Q: The target is a LytTR family DNA-binding domain-containing protein from Bacilli: MQDEIINNLKYCYDSIIKQKKYAKSLFKFSVNSTTYFIDINDILFIESSHIPHLLTLATVDSKYNFYGKISDIDKDYENLYKISRSCLVNPQNIKKIEFNKREIYLKENFVKKFSLSKSKFLKAYQP

The starting nanobody, numbered sequentially along its chain: EVQLVESGGGLVRAGGSLRLSCAASLRSSSGVDYVVGWFRQDPGKEREFVAAIYWNGGNPSYPDSVKGRFTISKDNARNAVYLQMNNLKPEDTAVYYCAVFFLALVSYDEADYWGQGTQVTVSS

Here is the predicted structure of the unmutated complex.
Amino acid sequence: MQDEIINNLKYCYDSIIKQKKYAKSLFKFSVNSTTYFIDINDILFIESSHIPHLLTLATVDSKYNFYGKISDIDKDYENLYKISRSCLVNPQNIKKIEFNKREIYLKENFVKKFSLSKSKFLKAYQP
Amino acid sequence: EVQLVESGGGLVRAGGSLRLSCAASLRSSSGVDYVVGWFRQDPGKEREFVAAIYWNGGNPSYPDSVKGRFTISKDNARNAVYLQMNNLKPEDTAVYYCAVFFLALVSYDEADYWGQGTQVTVSS
């Protein structure tokens, strides 16, 4: 009896901790009434499109378009870095940085420009 | 898989009105969320955003340069989008393009879909 109660409490606690950790690793966006959850580790970049507030999110194998603001995502997601007014990147997916050209090279051969004001932070970045 | 045909362009005097139409063939896209936009371009310049509407319900959006003068609307039965342009000015002269941007999951290799354009000329 007491051993069953303790084991059930351990299971519930582990489930709660797993849920909290899993939720922190997900990027969430909605289109209409549908909410999408994307593993942040798979995200390469989120950037502005030709239409105001319409964003493009790229992963290694997929792209997504949805309405949002770069500034809101920067505020809500600490593991996505704002490299310019129009672009966030996942630093874990950076292959190299060319500071003279202000270019970040991501997996899948994407190249993104960063603003000059980000150079000092990017030079100090240690993955 | 998506074909866009613009119409309704022409010559009009300043202060006049035109209504542009964009007929879309989206046969394989039934049930998919998308945005339809109007853009315009002068020779030698980049395309400028003019209007957009989320097909399944969002509010239309416009830049300040056309807000209050242009209205985007849609006709679900005809799979068509319209741009009503009122109080036209000479600086509105351009080639006008419609374009489709799919929402949520997009084919990784898929480019944006653009029409061939329709000329609008506003004379003094």
């Amino acid at each position: 009896m007491q051993d069953e109660i303790i084991n059930n409490l351990k299971y519930c606690y582990d489930s709660i901790i797993k849920q909290k950790k899993y939720a922190k690793s997900l990027f969430k966006f909605s289109v209409n009434s549908t909410t999408y959850f994307i593993d942040i580790n798979d995200i390469l970049f989120i950037e502005s499109s030709h239409i105001p507030h319409l964003l493009t999110l790229a992963t290694v194998d997929s792209k997504y378009n949805f309405y949002g603001k770069i500034s809101d995502i920067d505020k809500d997601y600490e593991n996505l870095y704002k490299i310019s007014r129009s672009c966030l990147v996942n630093p874990q997916n950076i292959k190299k940085i060319e500071f003279n050209k202000r270019e970040i090279y991501l997996k899948e051969n994407f190249v993104k420009k960063f603003s000059l004001s980000k150079s000092k932070f990017l030079k100090a970045y240690q993955p | 898989e998506v074909q866009l045909v613009e119409s309704g362009g022409g010559l009009v005097r300043a202060g006049g009105s035109l209504r542009l139409s964009c007929a879309a063939s989206l046969r394989s896209s039934s049930g998919v969320d998308y945005v339809v936009g109007w853009f315009r371009q002068d020779p030698g310049k980049e395309r400028e955003f003019v209007a957009a509407i989320y097909w399944n319900g969002g509010n239309p959006s416009y830049p300040d340069s056309v807000k209050g003068r242009f209205t985007i609307s849609k006709d679900n039965a005809r799979n068509a989008v319209y741009l009503q342009m009122n109080n036209l000015k000479p600086e509105d002269t351009a080639v006008y393009y419609c374009a489709v941007f799919f929402l949520a999951l997009v084919s990784y290799d898929e480019a944006d879909y653009w029409g061939q354009g329709t000329q609008v000329t506003v004379s003094s």

A: All structures and binding outcomes here are predicted from modeled complexes rather than measured.

Q: Is the mutant with tryptophan in place of Val35, threonine in place of Tyr54 and tyrosine in place of Leu105 worse at binding than the starting design?

A: Yes, it is predicted to be far worse. In the starting design, CDR1's Val35 rests against target Ile51 and Tyr67, CDR2's Tyr54 against target Asn32, and CDR3's Leu105 against target Tyr64. The mutant has no reliable pose. Tryptophan may be too bulky, but no single mutation can be blamed.

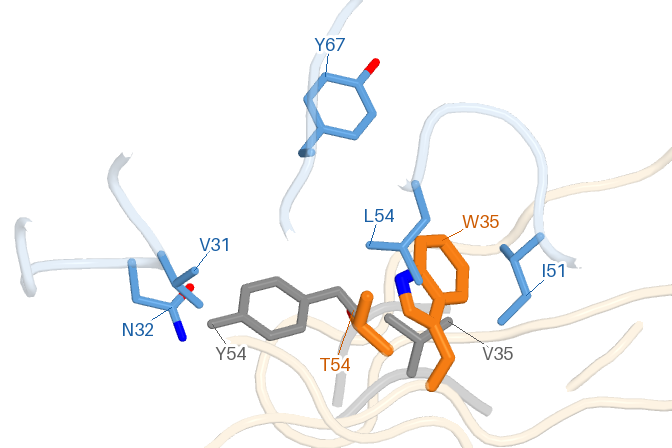
Tryptophan in place of Val35 and threonine in place of Tyr54, with old side chains gray, new ones orange, and target residues, including Asn32, Ile51 and Tyr67, blue. Only one of the repeated predictions is pictured each time, with dashes for its possible hydrogen bonds; some don't hold up in repeat predictions, and the text doesn't count them.

Q: Which way does phenylalanine in place of Tyr54, on its own, shift affinity?

A: Downward; predicted affinity drops. The mutation removes only a hydroxyl, which may help seat the ring against the polar target Asn32. The modeled binding mode is too uncertain to confirm that.

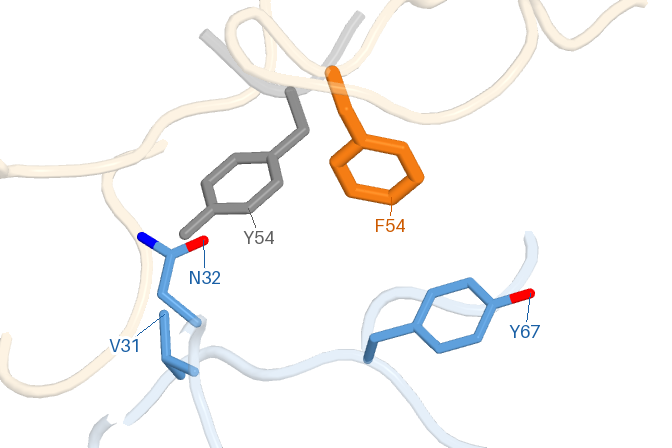
Phenylalanine in place of Tyr54, near target Val31, Asn32 and Tyr67.

Q: Does the mutant with asparagine in place of CDR3's Tyr108 bind less or more avidly?

A: Less avidly, by prediction. The tyrosine lies against target Asp61, Ser62, Lys63 and Phe110. A short amide probably cannot cover that surface, and no dependable pose emerges.

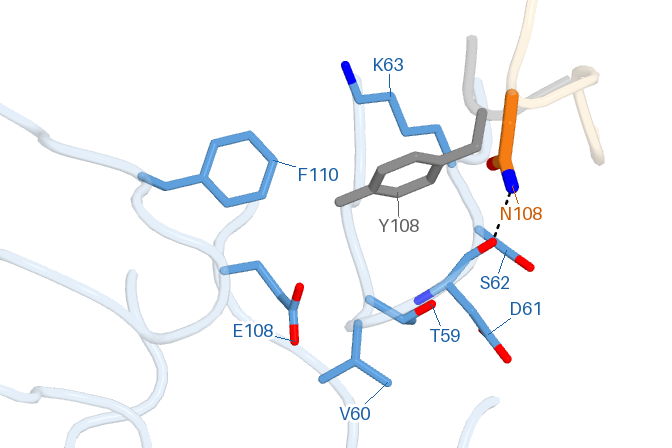
Asparagine in place of Tyr108, near target Asp61, Ser62, Lys63 and Phe110.

Q: Should I expect glycine in place of CDR1's Asp33 to boost binding?

A: No, expect about the same binding. The aspartate touches target Val31, whereas glycine makes no lasting contact, and the binder's Tyr54 picks up target Tyr67. The aspartate's contact seems dispensable or compensated. The starting design remains the running best.

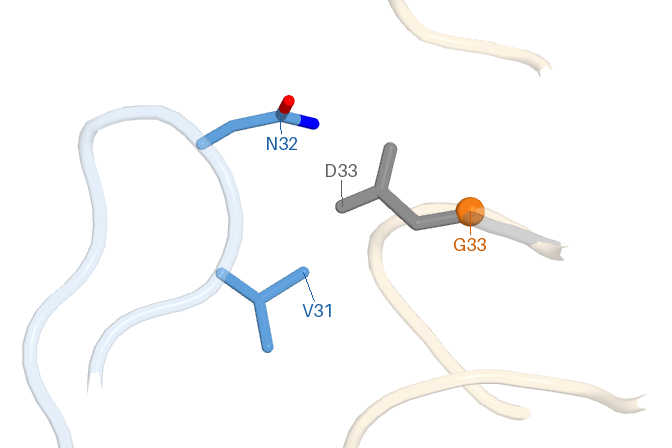
Glycine in place of Asp33, near target Val31 and Asn32.

Q: Is the mutant with tyrosine in place of Leu103 and phenylalanine in place of Tyr108 a worse binder?

A: Yes, much worse in the prediction, and its placement is uncertain. CDR3's Leu103 nestles among target Val31, Leu54 and Asn65, where a rigid ring may not fit. Position 108 also loses its hydroxyl, so either mutation could be responsible.

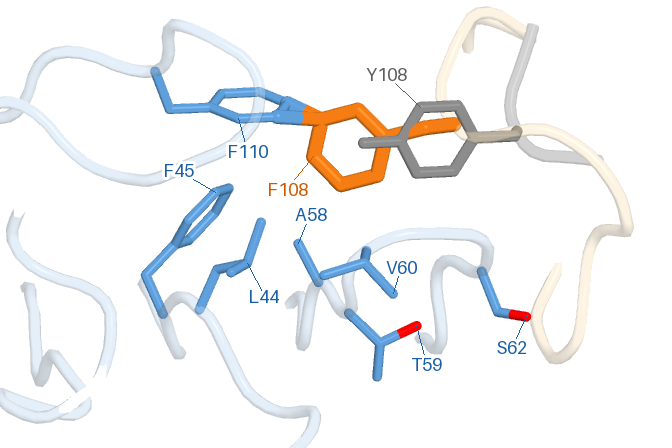
Phenylalanine in place of Tyr108, near target Ala58, Thr59, Ser62 and Phe110.

Q: Where does histidine in place of Tyr108 take affinity?

A: Downward; affinity likely drops. Histidine keeps a ring but is smaller and more polar, and the complex is not modeled with confidence. Together with the asparagine result, this suggests that the patch between target Asp61 and Phe110 suits tyrosine's reach.

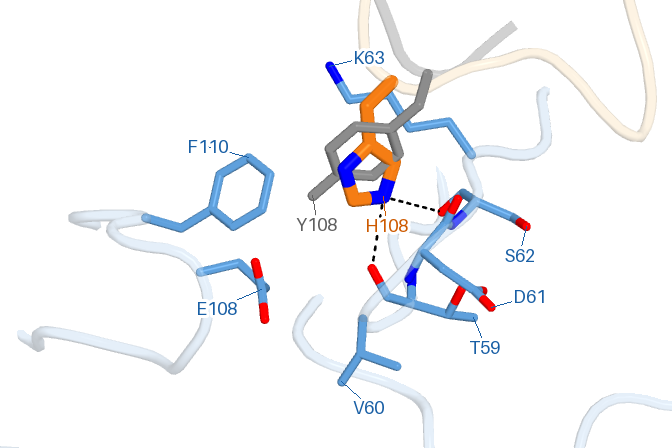
Histidine in place of Tyr108, near target Asp61, Ser62, Lys63 and Phe110.

Q: Does tryptophan in place of CDR3's Phe102 make binding less or more avid?

A: Far less avid, the prediction says, with no convincing pose. Phe102 hydrogen-bonds to target Asn65 through its backbone, which tryptophan could also do, so the contacts don't explain the loss. The larger ring might disturb the loop's shape.

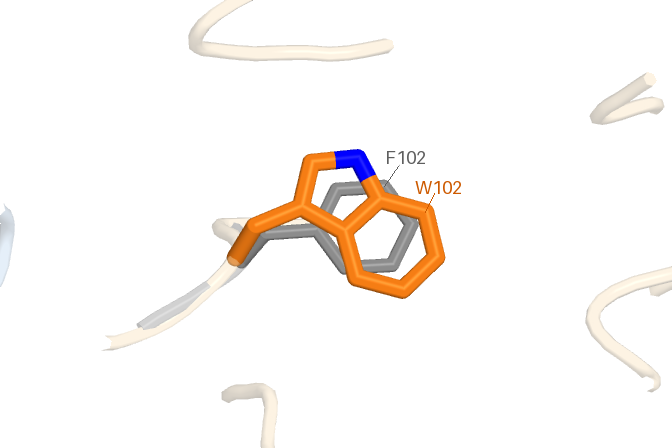
Tryptophan in place of Phe102, with no target residue close enough to be drawn.

Q: Should I expect a boost from serine in place of CDR2's Ala52?

A: Yes, a boost is likely. Both residues sit against target Ile51, and serine adds a hydroxyl with little bulk. That unchanged contact doesn't account for the gain. Ser52 is carried into the new running best.

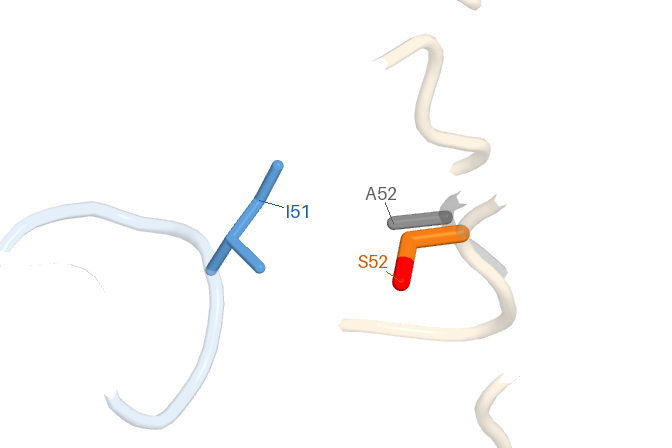
Serine in place of Ala52, beside target Ile51.

Q: Is the mutant with phenylalanine in place of Tyr54, glycine in place of Ala104 and leucine in place of Val106 worse than the running best?

A: No, it is predicted to be better, and all three mutations are kept. Position 54 gives up its contact with target Asn32, by now including a hydrogen bond, and leans on target Tyr67. In CDR3, Gly104 loses alanine's packing on target Val31 and Tyr36 but keeps the backbone hydrogen bond with target Asn65. Leu106 keeps the one with target Lys63 and extends to target Tyr64 and Asn65.

Elsewhere, the binder's Val35 leaves target Tyr67, and its Leu103 leaves target Val31 and Leu54. Leucine's longer reach may help, but the credit cannot be divided. Phe54 alone scored as a predicted loss earlier, so its effect may depend on its neighbors or be outweighed here.

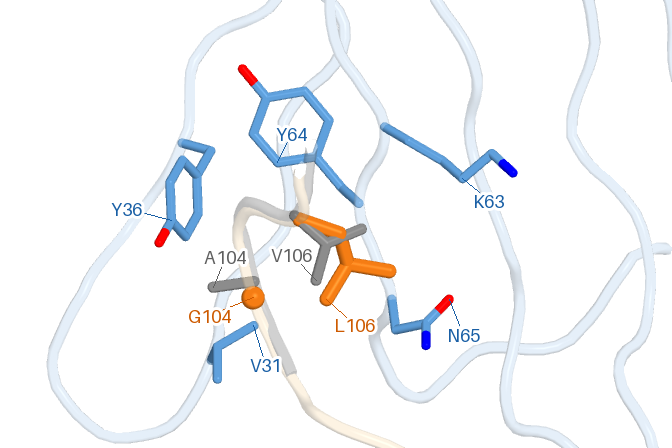
Glycine in place of Ala104 and leucine in place of Val106, near target Val31, Tyr36, Lys63, Tyr64 and Asn65.

Q: Which way does leucine in place of Gly104 move affinity?

A: Sharply downward in the prediction, and no trustworthy pose is found. Gly104 pairs backbone to backbone with target Asn65. Alanine fits there in earlier designs, but leucine probably crowds target Val31 and Tyr36.

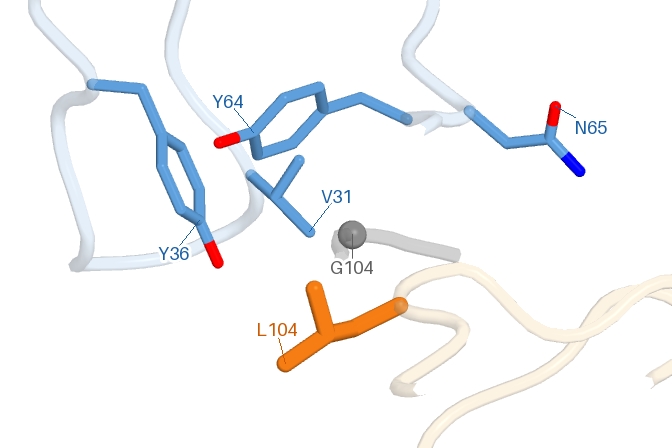
Leucine in place of Gly104, laid onto the earlier design's pose, near target Val31, Tyr36, Tyr64 and Asn65.

Q: Does the mutant with tyrosine in place of CDR3's Phe101 bind less or more avidly?

A: More avidly, as modeled, so Tyr101 joins the running best. The ring stays on the hydrophobic target Ile51 and Leu54 but leaves target His50. The binder's Ser61 gains target Pro52 and its Leu103 regains target Val31, while its Trp114 loses target His50 and its Asp33 loses a hydrogen bond to target Asn32. The new hydroxyl shows no bond to the target, so the benefit may come from a small shift in seating.

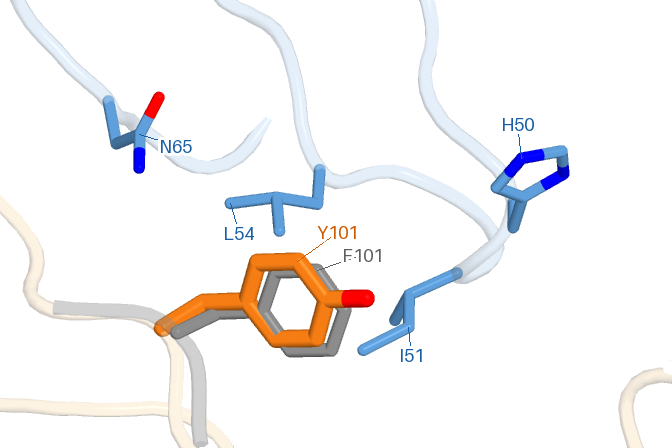
Tyrosine in place of Phe101, near target His50, Ile51, Leu54 and Asn65.

Q: Should I expect asparagine in place of Phe102 to strengthen binding?

A: No, expect a decline. The backbone hydrogen bond to target Asn65 survives. The binder's Asp33 and Tyr108 even gain hydrogen bonds, to target Asn32 and Thr59 respectively, but the packing just gained on target Pro52 and Val31 goes. Perhaps a moderately sized hydrophobic side chain at 102 supports the loop itself.

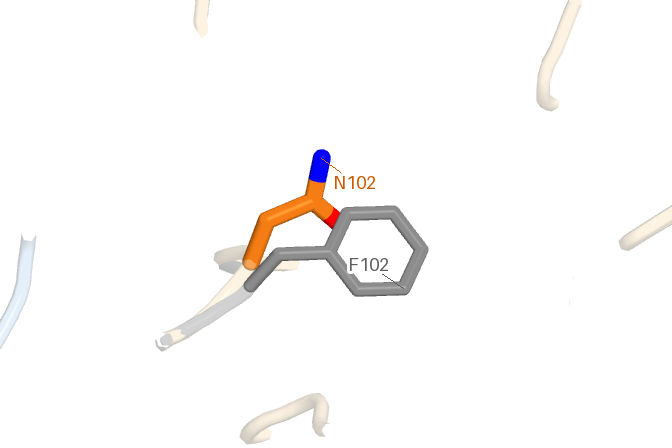
Asparagine in place of Phe102, with no target residue near enough to be drawn.

Q: Is the mutant with valine in place of both Leu103 and Leu105 a weaker binder?

A: Yes, it is predicted to be weaker. Val103 keeps target Val31 but no longer reaches target Asn65, while Val105 keeps target Tyr64 and adds target Tyr36. The binder's Tyr101 and Tyr108 gain hydrogen bonds to target His50 and Thr59 respectively, and its Ser61 loses target Pro52. The shorter side chains may fit less snugly despite the added contacts, though neither is tested alone.

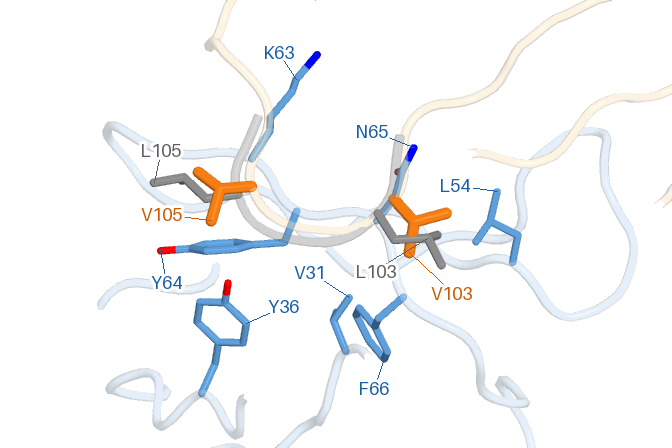
Valine in place of Leu103 and Leu105, near target Val31, Tyr36, Tyr64 and Asn65.

Q: How does affinity shift with arginine in place of Gly37, alanine in place of Leu103 and phenylalanine in place of Leu105?

A: Predicted affinity falls steeply, and the binding mode is unresolved. CDR1's Gly37 only grazes target Ile51, and arginine puts bulk and charge near that hydrophobic residue. Alanine strips away most of the side chain that meets target Val31 and Asn65, while phenylalanine enlarges the one on target Tyr64. Any of these could contribute.

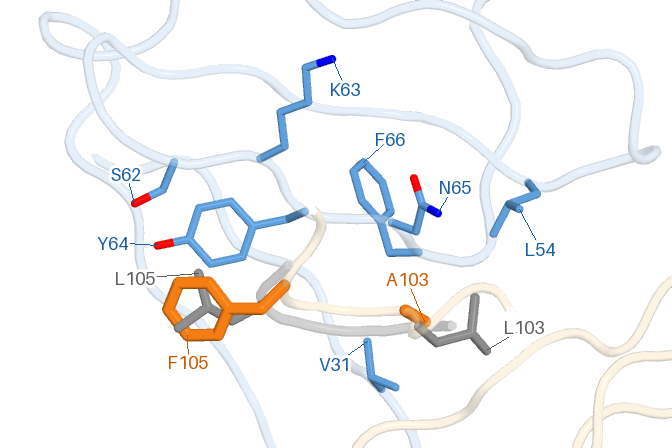
Alanine in place of Leu103 and phenylalanine in place of Leu105, near target Val31, Leu54, Tyr64 and Asn65.

Q: With aspartate in place of CDR1's Gly31 and glutamate in place of Gly104, is binding less or more avid?

A: It is expected to be much less avid. Gly31 just brushes target Asn32, and aspartate finds no stable partner. Glu104 hydrogen-bonds to target Tyr36 and touches target Tyr64, but the backbone pairing with target Asn65 is lost. The binder's Phe49 and Ser52 also come off target Ile51, and its Ser61 off target Pro52. Glutamate may be prying the interface apart, although the aspartate's share is unknown.

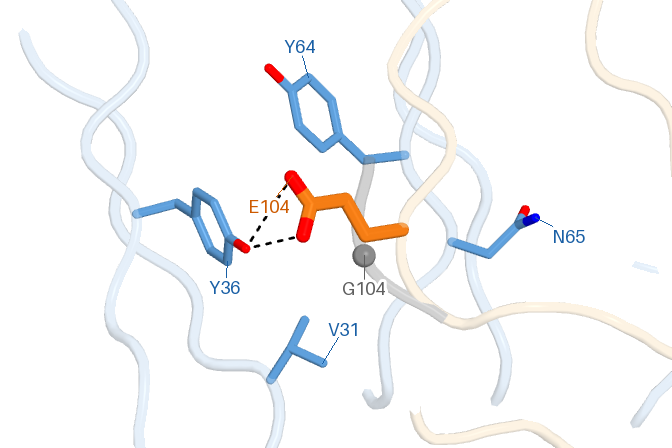
Glutamate in place of Gly104, near target Val31, Tyr36, Tyr64 and Asn65.

Q: Should I expect arginine in place of Gly104 to improve binding?

A: No, expect a large decline, with no credible pose. Hydrophobic, acidic and basic replacements have all accompanied large predicted losses here. That points to size rather than charge as the obstacle to pairing with target Asn65.

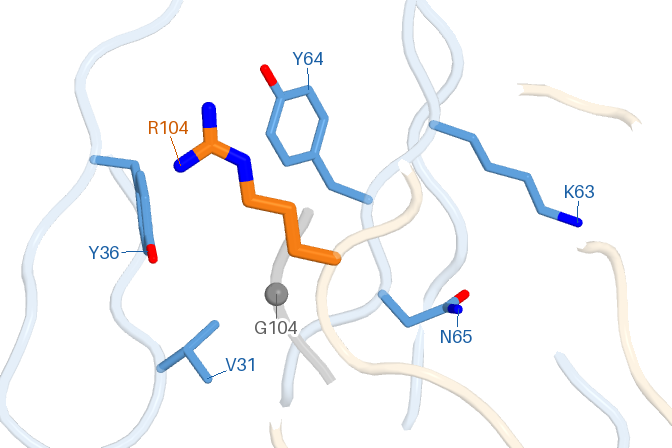
Arginine in place of Gly104, near target Val31, Tyr36, Tyr64 and Asn65.

Q: Is the mutant with leucine in place of Phe102 and glutamate in place of Leu105 worse than the running best?

A: No, the prediction is better, and both mutations are carried forward. Leu102 stays hydrophobic and keeps the backbone bond to target Asn65. Glu105 preserves leucine's packing on target Tyr64, reaches target Ser62 and hydrogen-bonds to both, a good match for their hydroxyl-bearing side chains.

The binder's Tyr108 adds packing on target Ala58 and hydrogen bonds to the backbone of target Thr59 and Ser62, while its Leu103 loses target Val31 and its Leu106 loses target Tyr64. The polar network plausibly drives the gain, but neither mutation is isolated.

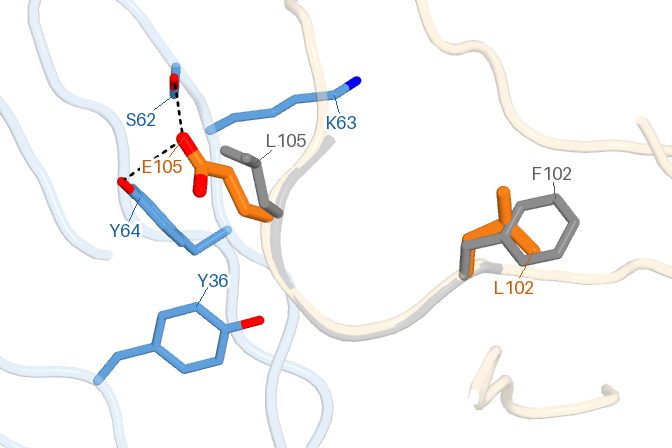
Glutamate in place of Leu105 and leucine in place of Phe102, with target Tyr36, Ser62, Lys63 and Tyr64.

Q: Which way does affinity go with glycine in place of both Asn56 and Glu105, and arginine in place of Tyr108?

A: Far downward, by prediction. The glycines give up the hydrogen bonds from CDR2's Asn56 to target Asn32 and from Glu105 to target Ser62 and Tyr64. Arg108 forms a salt bridge with target Glu108 and bonds to the backbone of target Val60 and Asp61, but loses tyrosine's contacts with target Ala58, Thr59 and Lys63. The salt bridge apparently cannot offset the combined losses.

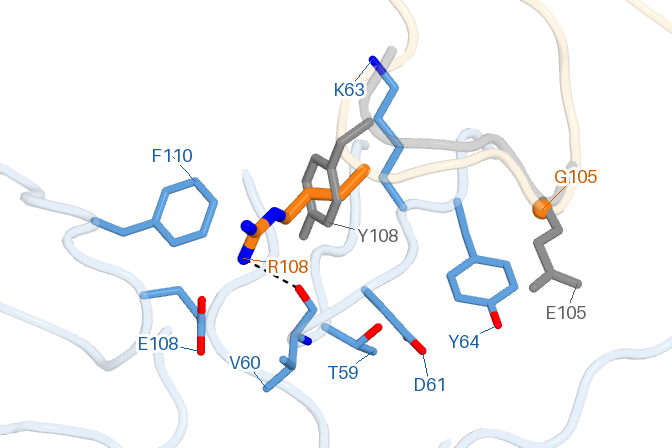
Arginine in place of Tyr108 and glycine in place of Glu105, near target Val60, Asp61, Tyr64, Glu108 and Phe110.

Q: Which design is best overall?

A: The one carrying Ser52, Phe54, Tyr101, Leu102, Gly104, Glu105 and Leu106. It has a confidently modeled interface and is predicted to bind far better than the start.

Its sequence: EVQLVESGGGLVRAGGSLRLSCAASLRSSSGVDYVVGWFRQDPGKEREFVASIFWNGGNPSYPDSVKGRFTISKDNARNAVYLQMNNLKPEDTAVYYCAVYLLGELSYDEADYWGQGTQVTVSS

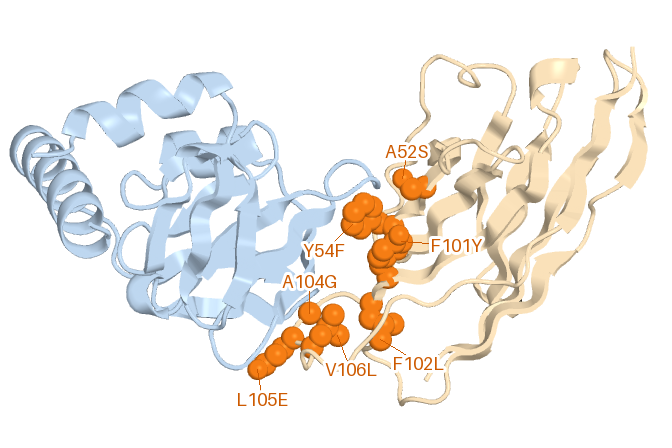
The final complex, with the target pale blue, the binder pale orange and side chains that differ from the start as orange spheres.

Q: What does this target want from a binder?

A: The predictions favor a CDR3 whose backbone pairs with target Lys63 and Asn65. Along it, they favor glycine or alanine at 104, leucine at 103 and 106, and leucine or phenylalanine at 102. Glutamate at 105 suits target Ser62 and Tyr64, and tyrosine at 108 supplies both packing and hydrogen bonds around target Ala58 to Lys63 and Phe110.

They also favor hydrophobic cover for the target's His50, Ile51, Pro52 and Leu54 patch, from the binder's Val35, Tyr101 and framework Phe39 and Phe49, with serine preferred to alanine at 52. The binder's Phe54 meets target Tyr67, and its Asp33 and Asn56 offer polar partners to target Asn32.

They argue against large side chains at 104, tryptophan or asparagine at 102, replacing Tyr108, and gaining side-chain contacts at the cost of the backbone pairing.